Interface mutations in a minibinder against a Streptomyces YbaB/EbfC protein

The target was a YbaB/EbfC family DNA-binding protein from an unclassified Streptomyces. The site was a largely helical surface, with hydrophobic side chains set among polar residues and short loops. The binder was a helical protein of 78 residues. All structures and binding changes were computed, and none was measured in the lab.

Target sequence: MSGAEAKGFTSAFGEVLQDELGDMTERLKAQRERLVAAQRELNSRTTTVRSKDRTVSVTVGARGEVRDIRFHTEDYRAMDPARLSRTLVEIVTRAQQQAAKEAYEAFAPLRGAGAEMRRSMEAGTAIGDLLAPLRALTGDPFAGRRDGDGGGDA

Starting binder sequence: MNERVKIAIEFGEKLLEEYDNGASVEELEKVMKEELEELDKEKDKGIEQLKEVIRIIYVLLQDFGKYVLRMFIEEMKA

Predicted complex (target, then binder):
């Protein structure tokens, strides 16, 4: 077998593999970009909860991160510090729970995902067909966690 | 309830319990890895699907927080 024949065979085989790898890479990039866009939109959302007496409020982001605590009156000056602290913990907790509920109901990849996961597992079907966005989280969930693909590496 | 569904729910609840008990990110990852290793001892075709579910549950906690994971688990129970 001459080197020319081996080259021709290897070149044709390499072209087929390149085409298939290119198609798979493009689909993965599209899935990742949809997820990144959805997460960016989710990260721009805020949820504000007020204390029962409406004298203080807390604003959290979609993941529960506290972004603002605002006092609407001077009533905090007369509050016992332990009571004020407990009130803040209570409204932060409520804000985080409400934000999580809103994120779960509004973010398309999460909406109904638990029920769909159960159905997929019971049917023995591949979860990638029905829950592809969630699968993308386990493969390469965020751009900031890239292995050698960020900044100058990617 | 399907046995694999039950295992997934129990893992999610274990992960939430460890989180509430103050487990670090590293300790939570260890809980997940140990679960995946125990599942690897099985040769059932459904094991690879269950392992993927275990990873998704872990990522839901880490990236979206405990209340999102709780809601996901409650949907699986319904």
């Amino acid at each position: 077998m001459s080197g020319a024949e081996a080259k021709g065979f290897t070149s044709a085989f390499g072209e087929v593999l390149q085409d298939e790898l290119g198609d798979m890479t493009e689909r993965l990039k599209a899935q990742r970009e949809r997820l990144v866009a959805a997460q960016r939109e989710l990260n721009s959302r805020t949820t504000t909860v007020r204390s029962k007496d409406r004298t203080v409020s807390v604003t959290v982001g979609a993941r529960g991160e506290v972004r603002d605590i605002r006092f609407h009156t001077e009533d905090y000056r007369a509050m016992d510090p332990a009571r004020l602290s407990r009130t803040l913990v209570e409204i932060v907790t409520r804000a985080q729970q409400q934000a999580a509920k809103e994120a779960y109901e509004a973010f398309a990849p999460l909406r109904g995902a638990g029920a769909e996961m159960r159905r997929s597992m019971e049917a023995g079907t591949a979860i990638g067909d029905l829950l592809a966005p969630l699968r993308a989280l386990t493969g390469d969930p965020f751009a900031g966690r890239r292995d050698g693909d960020g900044g100058g590496d990617a | 309830m399907n046995e694999r569904v039950k295992i997934a729910i129990e893992f999610g609840e274990k992960l939430l319990e460890e989180y509430d008990n103050g487990a670090s990110v590293e300790e939570l990852e260890k809980v997940m890895k140990e679960e995946l290793e125990e599942l690897d001892k099985e040769k059932d075709k459904g094991i690879e699907q269950l392992k993927e579910v275990i990873r998704i549950i872990y990522v839901l906690l880490q990236d979206f927080g405990k209340y999102v994971l709780r809601m996901f688990i409650e949907e699986m129970k319904a």

In the starting model, binder helix 3 lay against target M117, M121, I127, L134 and T138, while helix 4 ran from target Q96 past Y104 to G114 and R118. Each step mutated the best design so far, which was replaced only when predicted binding improved.

Step 1 introduced Y67K and E75I. Binder Y67 had rested against target Q96 and Q97, and E75 had hydrogen-bonded to target Y104 and the backbone of A113 and G114. With these mutations, predicted affinity fell sharply. The model could not place the variant reliably, so its contacts were unknown. Isoleucine cannot make the glutamate's hydrogen bonds and lysine lacks tyrosine's flat ring, so either could have been responsible.

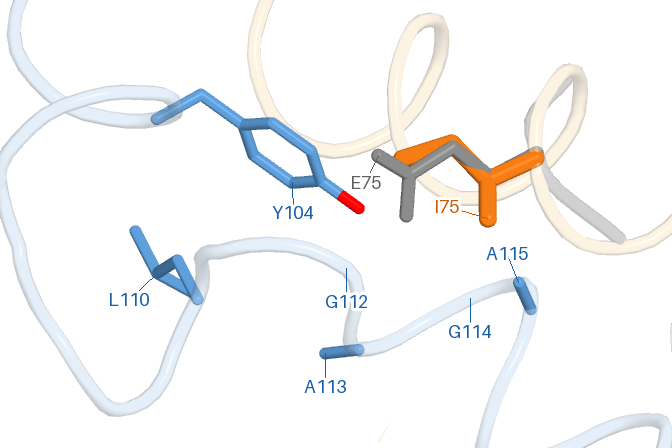
E75I laid onto the earlier pose near target Y104, A113 and G114, with the old side chain gray, the new one orange and target residues blue. Dashes in these pictures mark polar contacts in a single prediction; the text follows the consensus of the predictions, so the two can differ.

Step 2 combined I56D and A78W. Binder I56 had contacted target M117, L134 and T138, while A78 only grazed R118. By the model's reckoning, the variant was a weaker binder than the best design so far. The pose shifted, D56 made no lasting contact, and W78 formed a backbone hydrogen bond to target R118. A carboxylate was probably a poor match for the hydrophobic surface facing position 56.

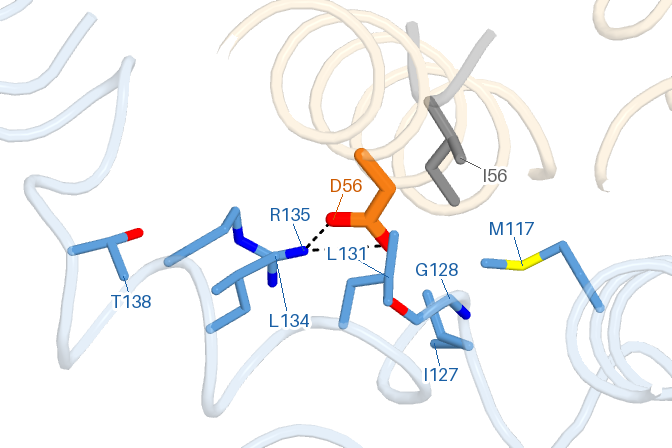
I56D beside target M117, L134 and T138.

Step 3 paired I56G, at the same position, with F64M. Binder F64 had sat against target L42, F107 and L110. The predicted result was an improvement, and both mutations were carried forward. G56 only brushed target L131, M64 lay against target R63, and binder V53 gained contact with target I127. Glycine removes bulk without adding charge and methionine is flexible, which may have eased the fit, but the contacts did not clearly explain the gain.

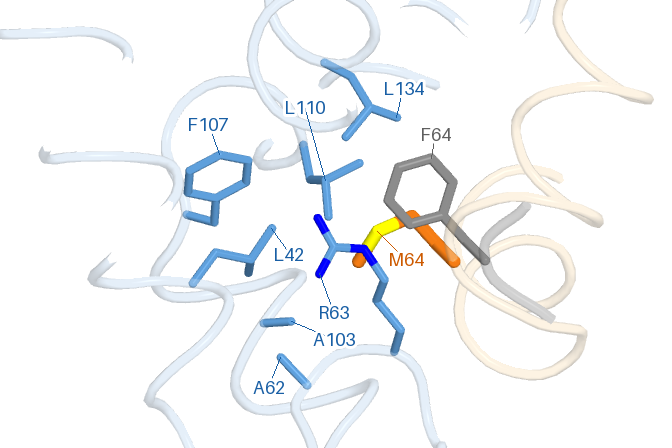
F64M among target L42, R63, F107 and L110.

Step 4 made V53F, D63S and M71D. Binder V53 had touched target M117, M121 and I127, D63 had hydrogen-bonded to target T138, and M71 had lain along target K101 and Y104. Predicted binding trailed far behind that of the best design so far. F53 exchanged target I127 for G128, S63 made a backbone hydrogen bond to target R63, and D71 retained only Y104. Lost nonpolar packing at 71 was one plausible cause, although no mutation was isolated.

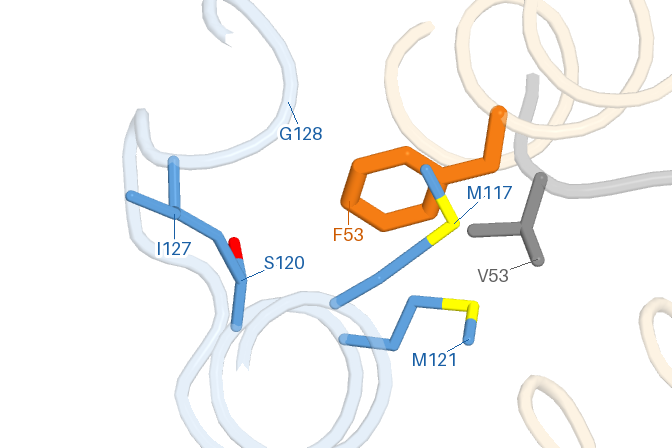
V53F beside target M117, M121, I127 and G128.

Step 5 tested V59W, D63A and M71I. Binder V59 had contacted target F142, with D63 still at target T138 and M71 at K101 and Y104. The resulting design was predicted to bind more tightly, and all three mutations were kept. W59 lay against target R135 and T138. A63 nestled against target L137 and T138 and made a backbone hydrogen bond to R63, while I71 reached A100 as well as K101 and Y104. Added nonpolar packing probably helped, though the credit could not be divided.

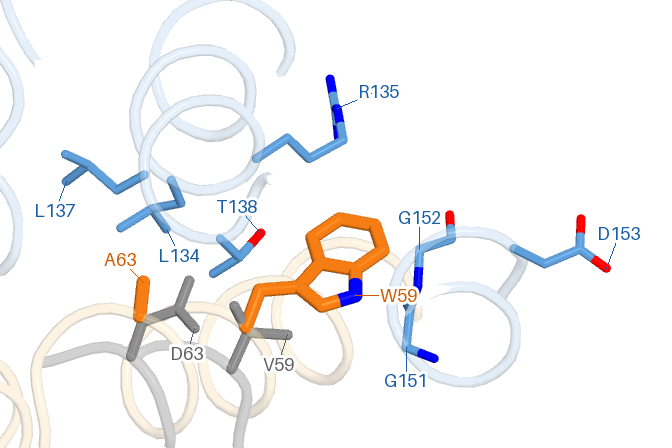
V59W and D63A near target R135, L137 and T138.

Step 6 introduced Q49N and Y67I. Binder Q49 had hydrogen-bonded to the backbone of target T125 and touched I127, and Y67 had covered Q96 and Q97. The binder bearing these mutations was predicted to hold the target much less well than the best design so far. In a shifted pose, N49 kept only target I127 and I67 contacted A100 instead of the glutamines. Both replacements were shorter and may have lacked the reach to keep the original partners.

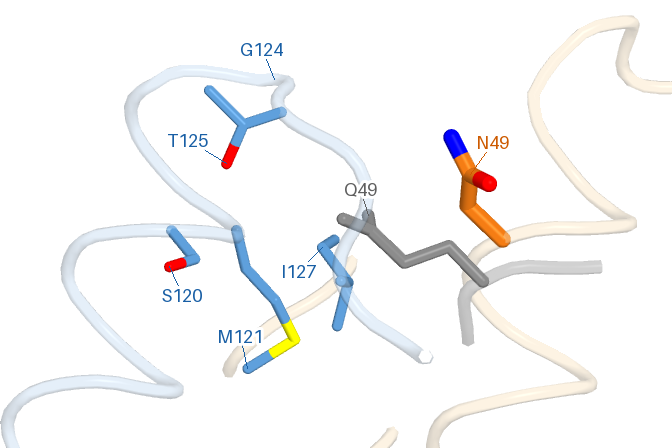
Q49N near target T125 and I127.

Step 7 combined V53H and W59G. Binder V53 had contacted target M117, M121 and I127, and W59 had contacted R135 and T138. Predicted affinity held about level, so neither mutation was adopted. The pose moved, with H53 still against both target methionines and G59 scarcely reaching R135. The tryptophan therefore appeared dispensable, unless the histidine compensated for its removal.

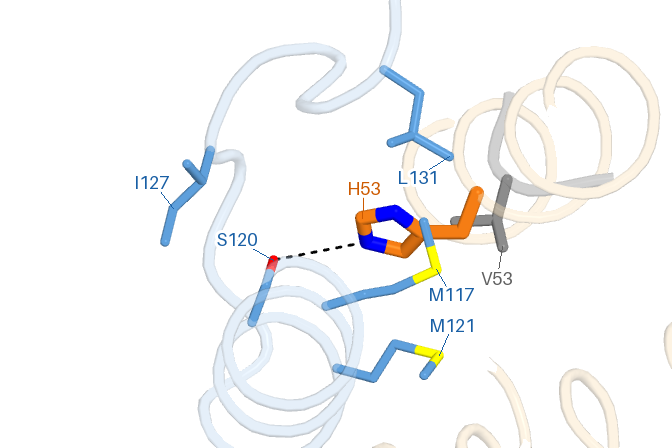
V53H beside target M117, M121 and I127.

Step 8 paired E26Q with F72N. Binder E26 had no persistent target contact, whereas F72 had filled the space by target Y104, A113, G114 and M117. The model judged the variant a far weaker binder than the best design so far. The pose changed, and Q26 remained out of contact. N72 touched only target G114, hydrogen-bonding to its backbone. The likeliest explanation was that a small amide could not replace the ring's broad hydrophobic packing.

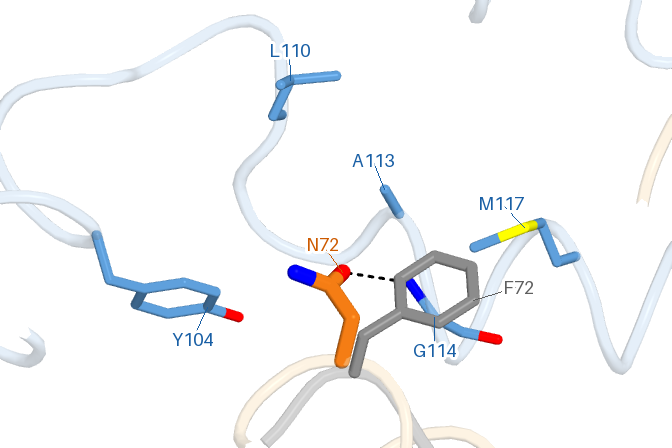
F72N near target Y104, A113, G114 and M117.

Step 9 made E26D, Y58L and A63L. Binder E26 and Y58 had not engaged the target consistently, while A63 had sat against target L137 and T138. The prediction was for weaker binding. In an altered pose, D26 formed a salt bridge with target R32, L58 stayed clear, and L63 reached target L35, A38 and L42 but left L137. The new contacts brought no net benefit, possibly because the larger residue at 63 displaced the binder.

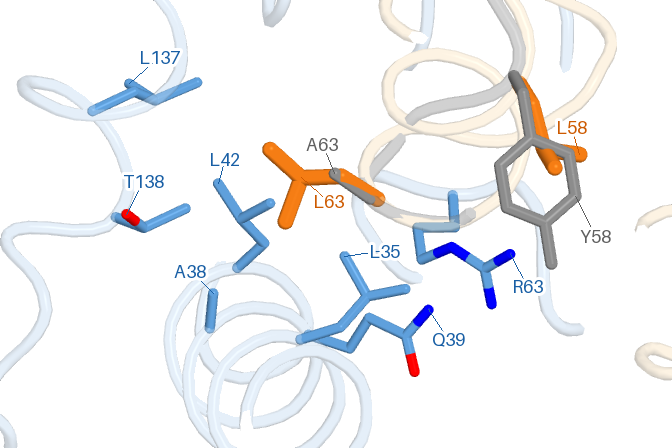
A63L and Y58L with target L35, A38, L42 and T138, the old binder laid onto the new pose.

Step 10 tested A63I and E75D. Binder A63 had adjoined target L137 and T138, and E75 had hydrogen-bonded to target Y104 and the backbone of G114 and A115. Predicted binding fell far short of that of the best design so far. I63 kept the alanine's partners and D75 kept the hydrogen bonds, but the pose shifted and D75 no longer packed against target Y104 or G112. Crowding at 63 or shorter reach at 75 could have been the cause, and this step alone could not distinguish them.

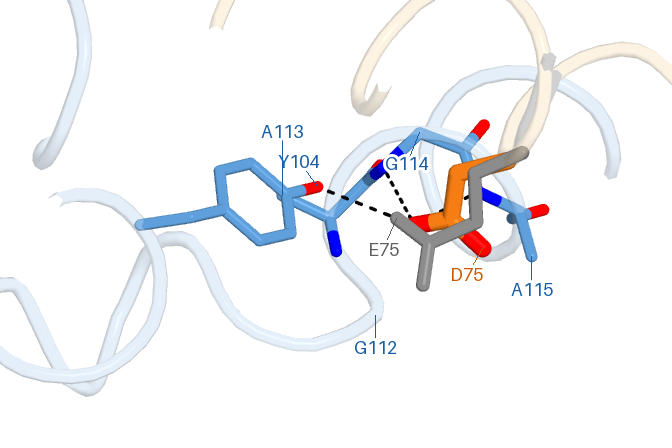
E75D near target Y104, G114 and A115, the old binder laid onto the new pose.

Step 11 introduced R55W and E75F. Binder R55 had no stable contact in this design, while E75 had tied target Y104 to the loop and helix start around G114. The resulting design was predicted to be a much looser binder. No dependable pose emerged. As in step 1, a nonpolar residue had replaced the carboxylate at 75, suggesting that its hydrogen bonds mattered, although each case included another mutation.

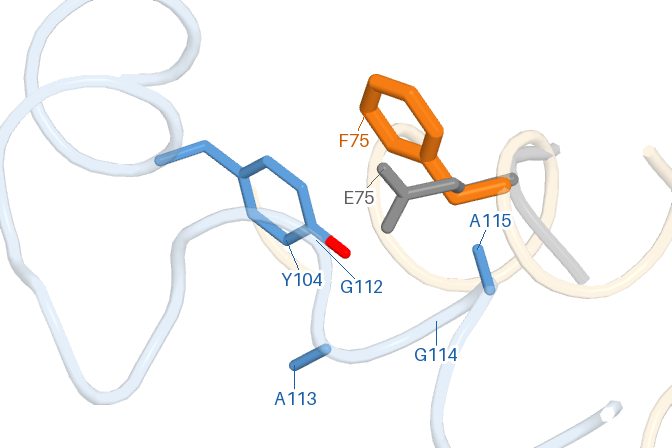
E75F laid onto the earlier pose near target Y104, G114 and A115.

Step 12 combined A63S with E75D, again replacing the alanine beside target L137 and T138 and the glutamate bonded to target Y104, G114 and A115. This binder was predicted to hold the target about as well as the best design so far, and it was not adopted. S63 touched target T138 and kept the backbone bond to R63, while D75 preserved the hydrogen bonds. The variant differed from that of step 10 only at position 63, which implicated the bulkier, branched isoleucine in the earlier loss and indicated that aspartate was tolerated at 75.

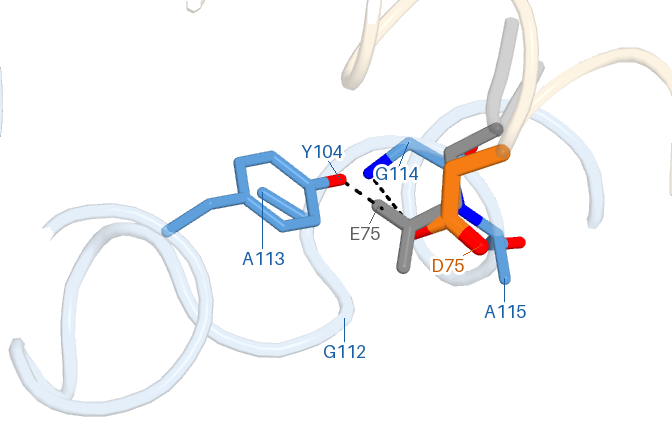
E75D beside target Y104, G114 and A115.

Step 13 made Y67S, V68Y and A78D. Binder Y67 had contacted target Q96 and Q97, V68 had contacted A100 and L110, and A78 had skimmed R118. With these mutations, predicted affinity dropped steeply. The binder moved, leaving S67 only marginally against target A100 and D78 still marginal at R118. Y68 hydrogen-bonded to the backbone of target L110 but lost A100. Removing a ring at 67 and adding one at 68 may have unseated helix 4.

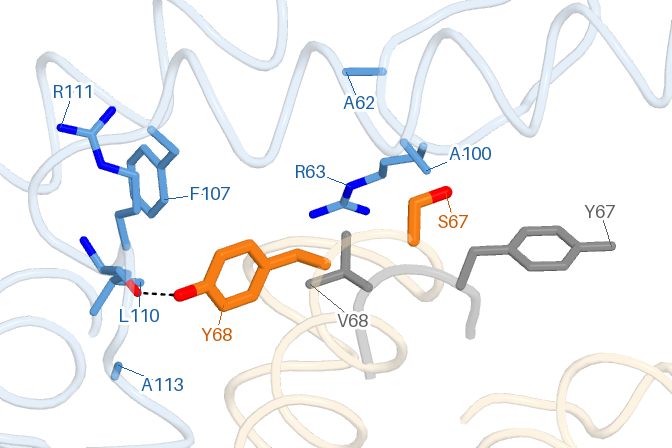
V68Y and Y67S near target A100, F107 and L110.

Step 14 paired V53Y with M64S. Binder V53 had met target M117, M121 and I127, and M64 had by then settled among target L42, R63, L110 and L137. By the model's estimate, the variant bound far more weakly than the best design so far. In a shifted pose, Y53 kept the methionines and hydrogen-bonded to target S120, but S64 made only glancing contact with R63 and L134. Serine probably left a hydrophobic pocket unfilled, although the large ring at 53 may also have contributed.

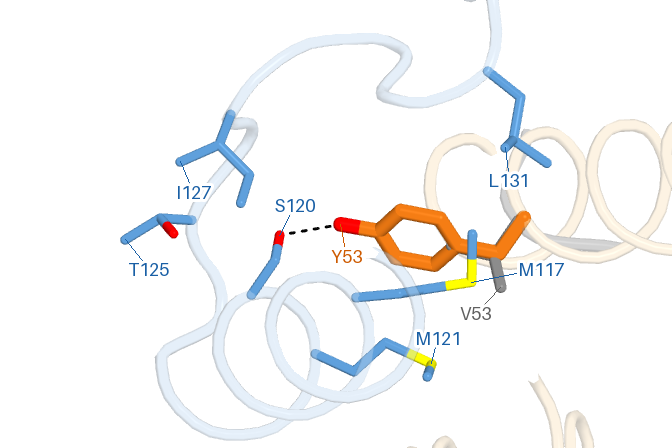
V53Y beside target M117, S120 and M121.

Step 15 tested Q49E, Y67E and I71D. Binder Q49 had bonded to the backbone of target T125, Y67 had rested on Q96 and Q97, and I71 had spanned A100, K101 and Y104. The predicted outcome was much worse binding. The pose changed, with E49 hardly reaching target I127, E67 disengaged and D71 touching only Y104. The carboxylates probably failed to replace both the glutamine's hydrogen-bond donor and the packing surfaces of helix 4.

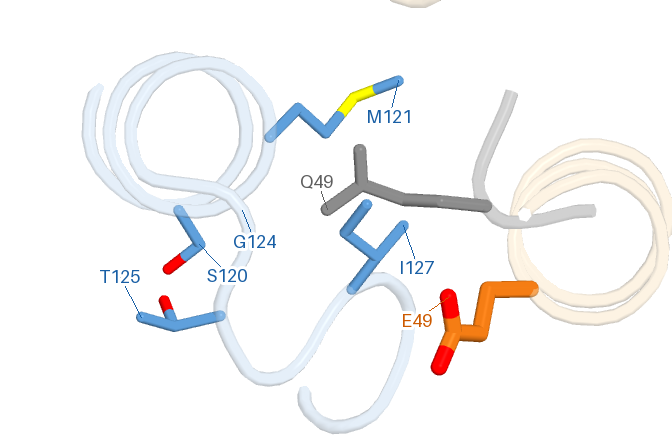
Q49E near target T125 and I127.

Step 16 introduced R4N and Q62K. Binder R4 had lightly touched target M121 and G124, and Q62 had no regular partner. Predicted binding surpassed that of the best design so far, and both mutations were carried forward. N4 grazed target M121, K62 grazed G150, D153 and A154, and binder M1 gained contact with target R118. The lysine may have complemented the target's acidic tail, but such faint contacts did not establish a cause.

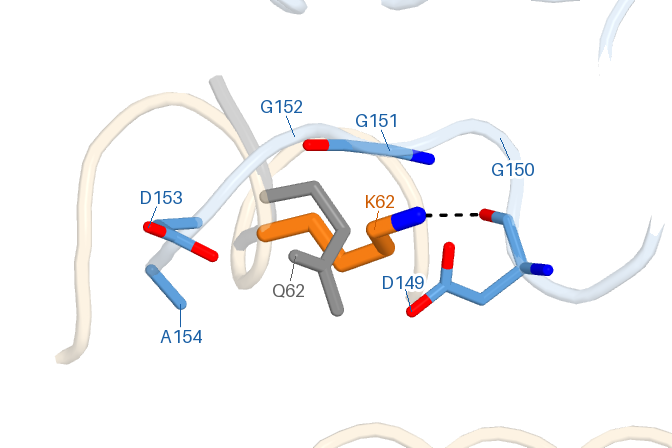
Q62K near target G150, D153 and A154.

Step 17 combined V25M, E38K and K45P, at binder positions that had no sustained target contact. The resulting design was predicted to bind about as tightly as the best design so far and was not adopted. The new residues also stayed off the target, which probably explained the lack of effect.

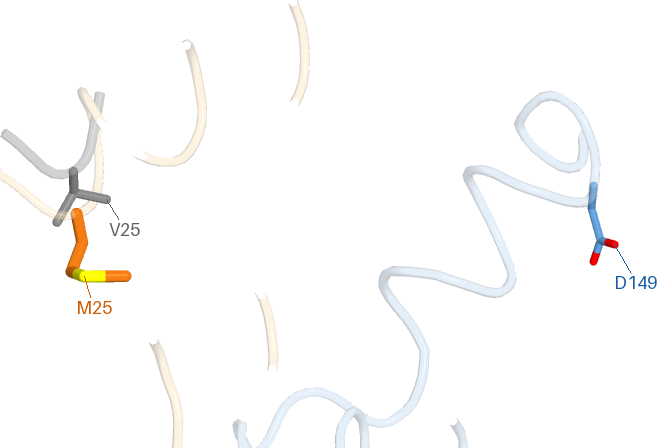
V25M shown with target D149.

The best design overall came from step 16 and carried R4N, I56G, V59W, Q62K, D63A, F64M and M71I. It had a confidently modelled interface and was predicted to bind far better than the starting design.

Final binder sequence: MNENVKIAIEFGEKLLEEYDNGASVEELEKVMKEELEELDKEKDKGIEQLKEVIRGIYWLLKAMGKYVLRIFIEEMKA

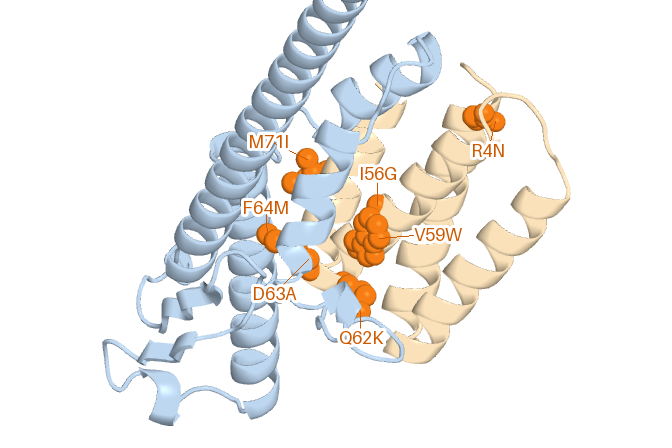
The final complex, with the target pale blue, the binder pale orange and side chains that differ from the start as orange spheres.

Taken together, the predictions favored a binder anchored through helices 3 and 4, although the mutations came in groups and individual roles remained inferences. On helix 4, they favored tyrosine at 67 against target Q96 and Q97, a compact residue at 68 by A100, a nonpolar residue at 71 along K101 and Y104, and phenylalanine at 72 by A113, G114 and M117. Position 75 called for a carboxylate, either glutamate or aspartate, to bond with target Y104 and the backbone around G114.

On helix 3, they favored glutamine at 49 for the target T125 backbone, a modest side chain at 53 against M117 and M121, alanine or serine at 63 by T138, and a hydrophobic residue such as methionine at 64 near L42 and L137. Glycine was acceptable at 56, and position 59 appeared permissive. The predictions disfavored designs with aspartate at 56 or 71, leucine or isoleucine at 63, phenylalanine or tyrosine at 53, small polar residues at 64 or 72, any tested replacement of Y67, or a nonpolar residue at 75.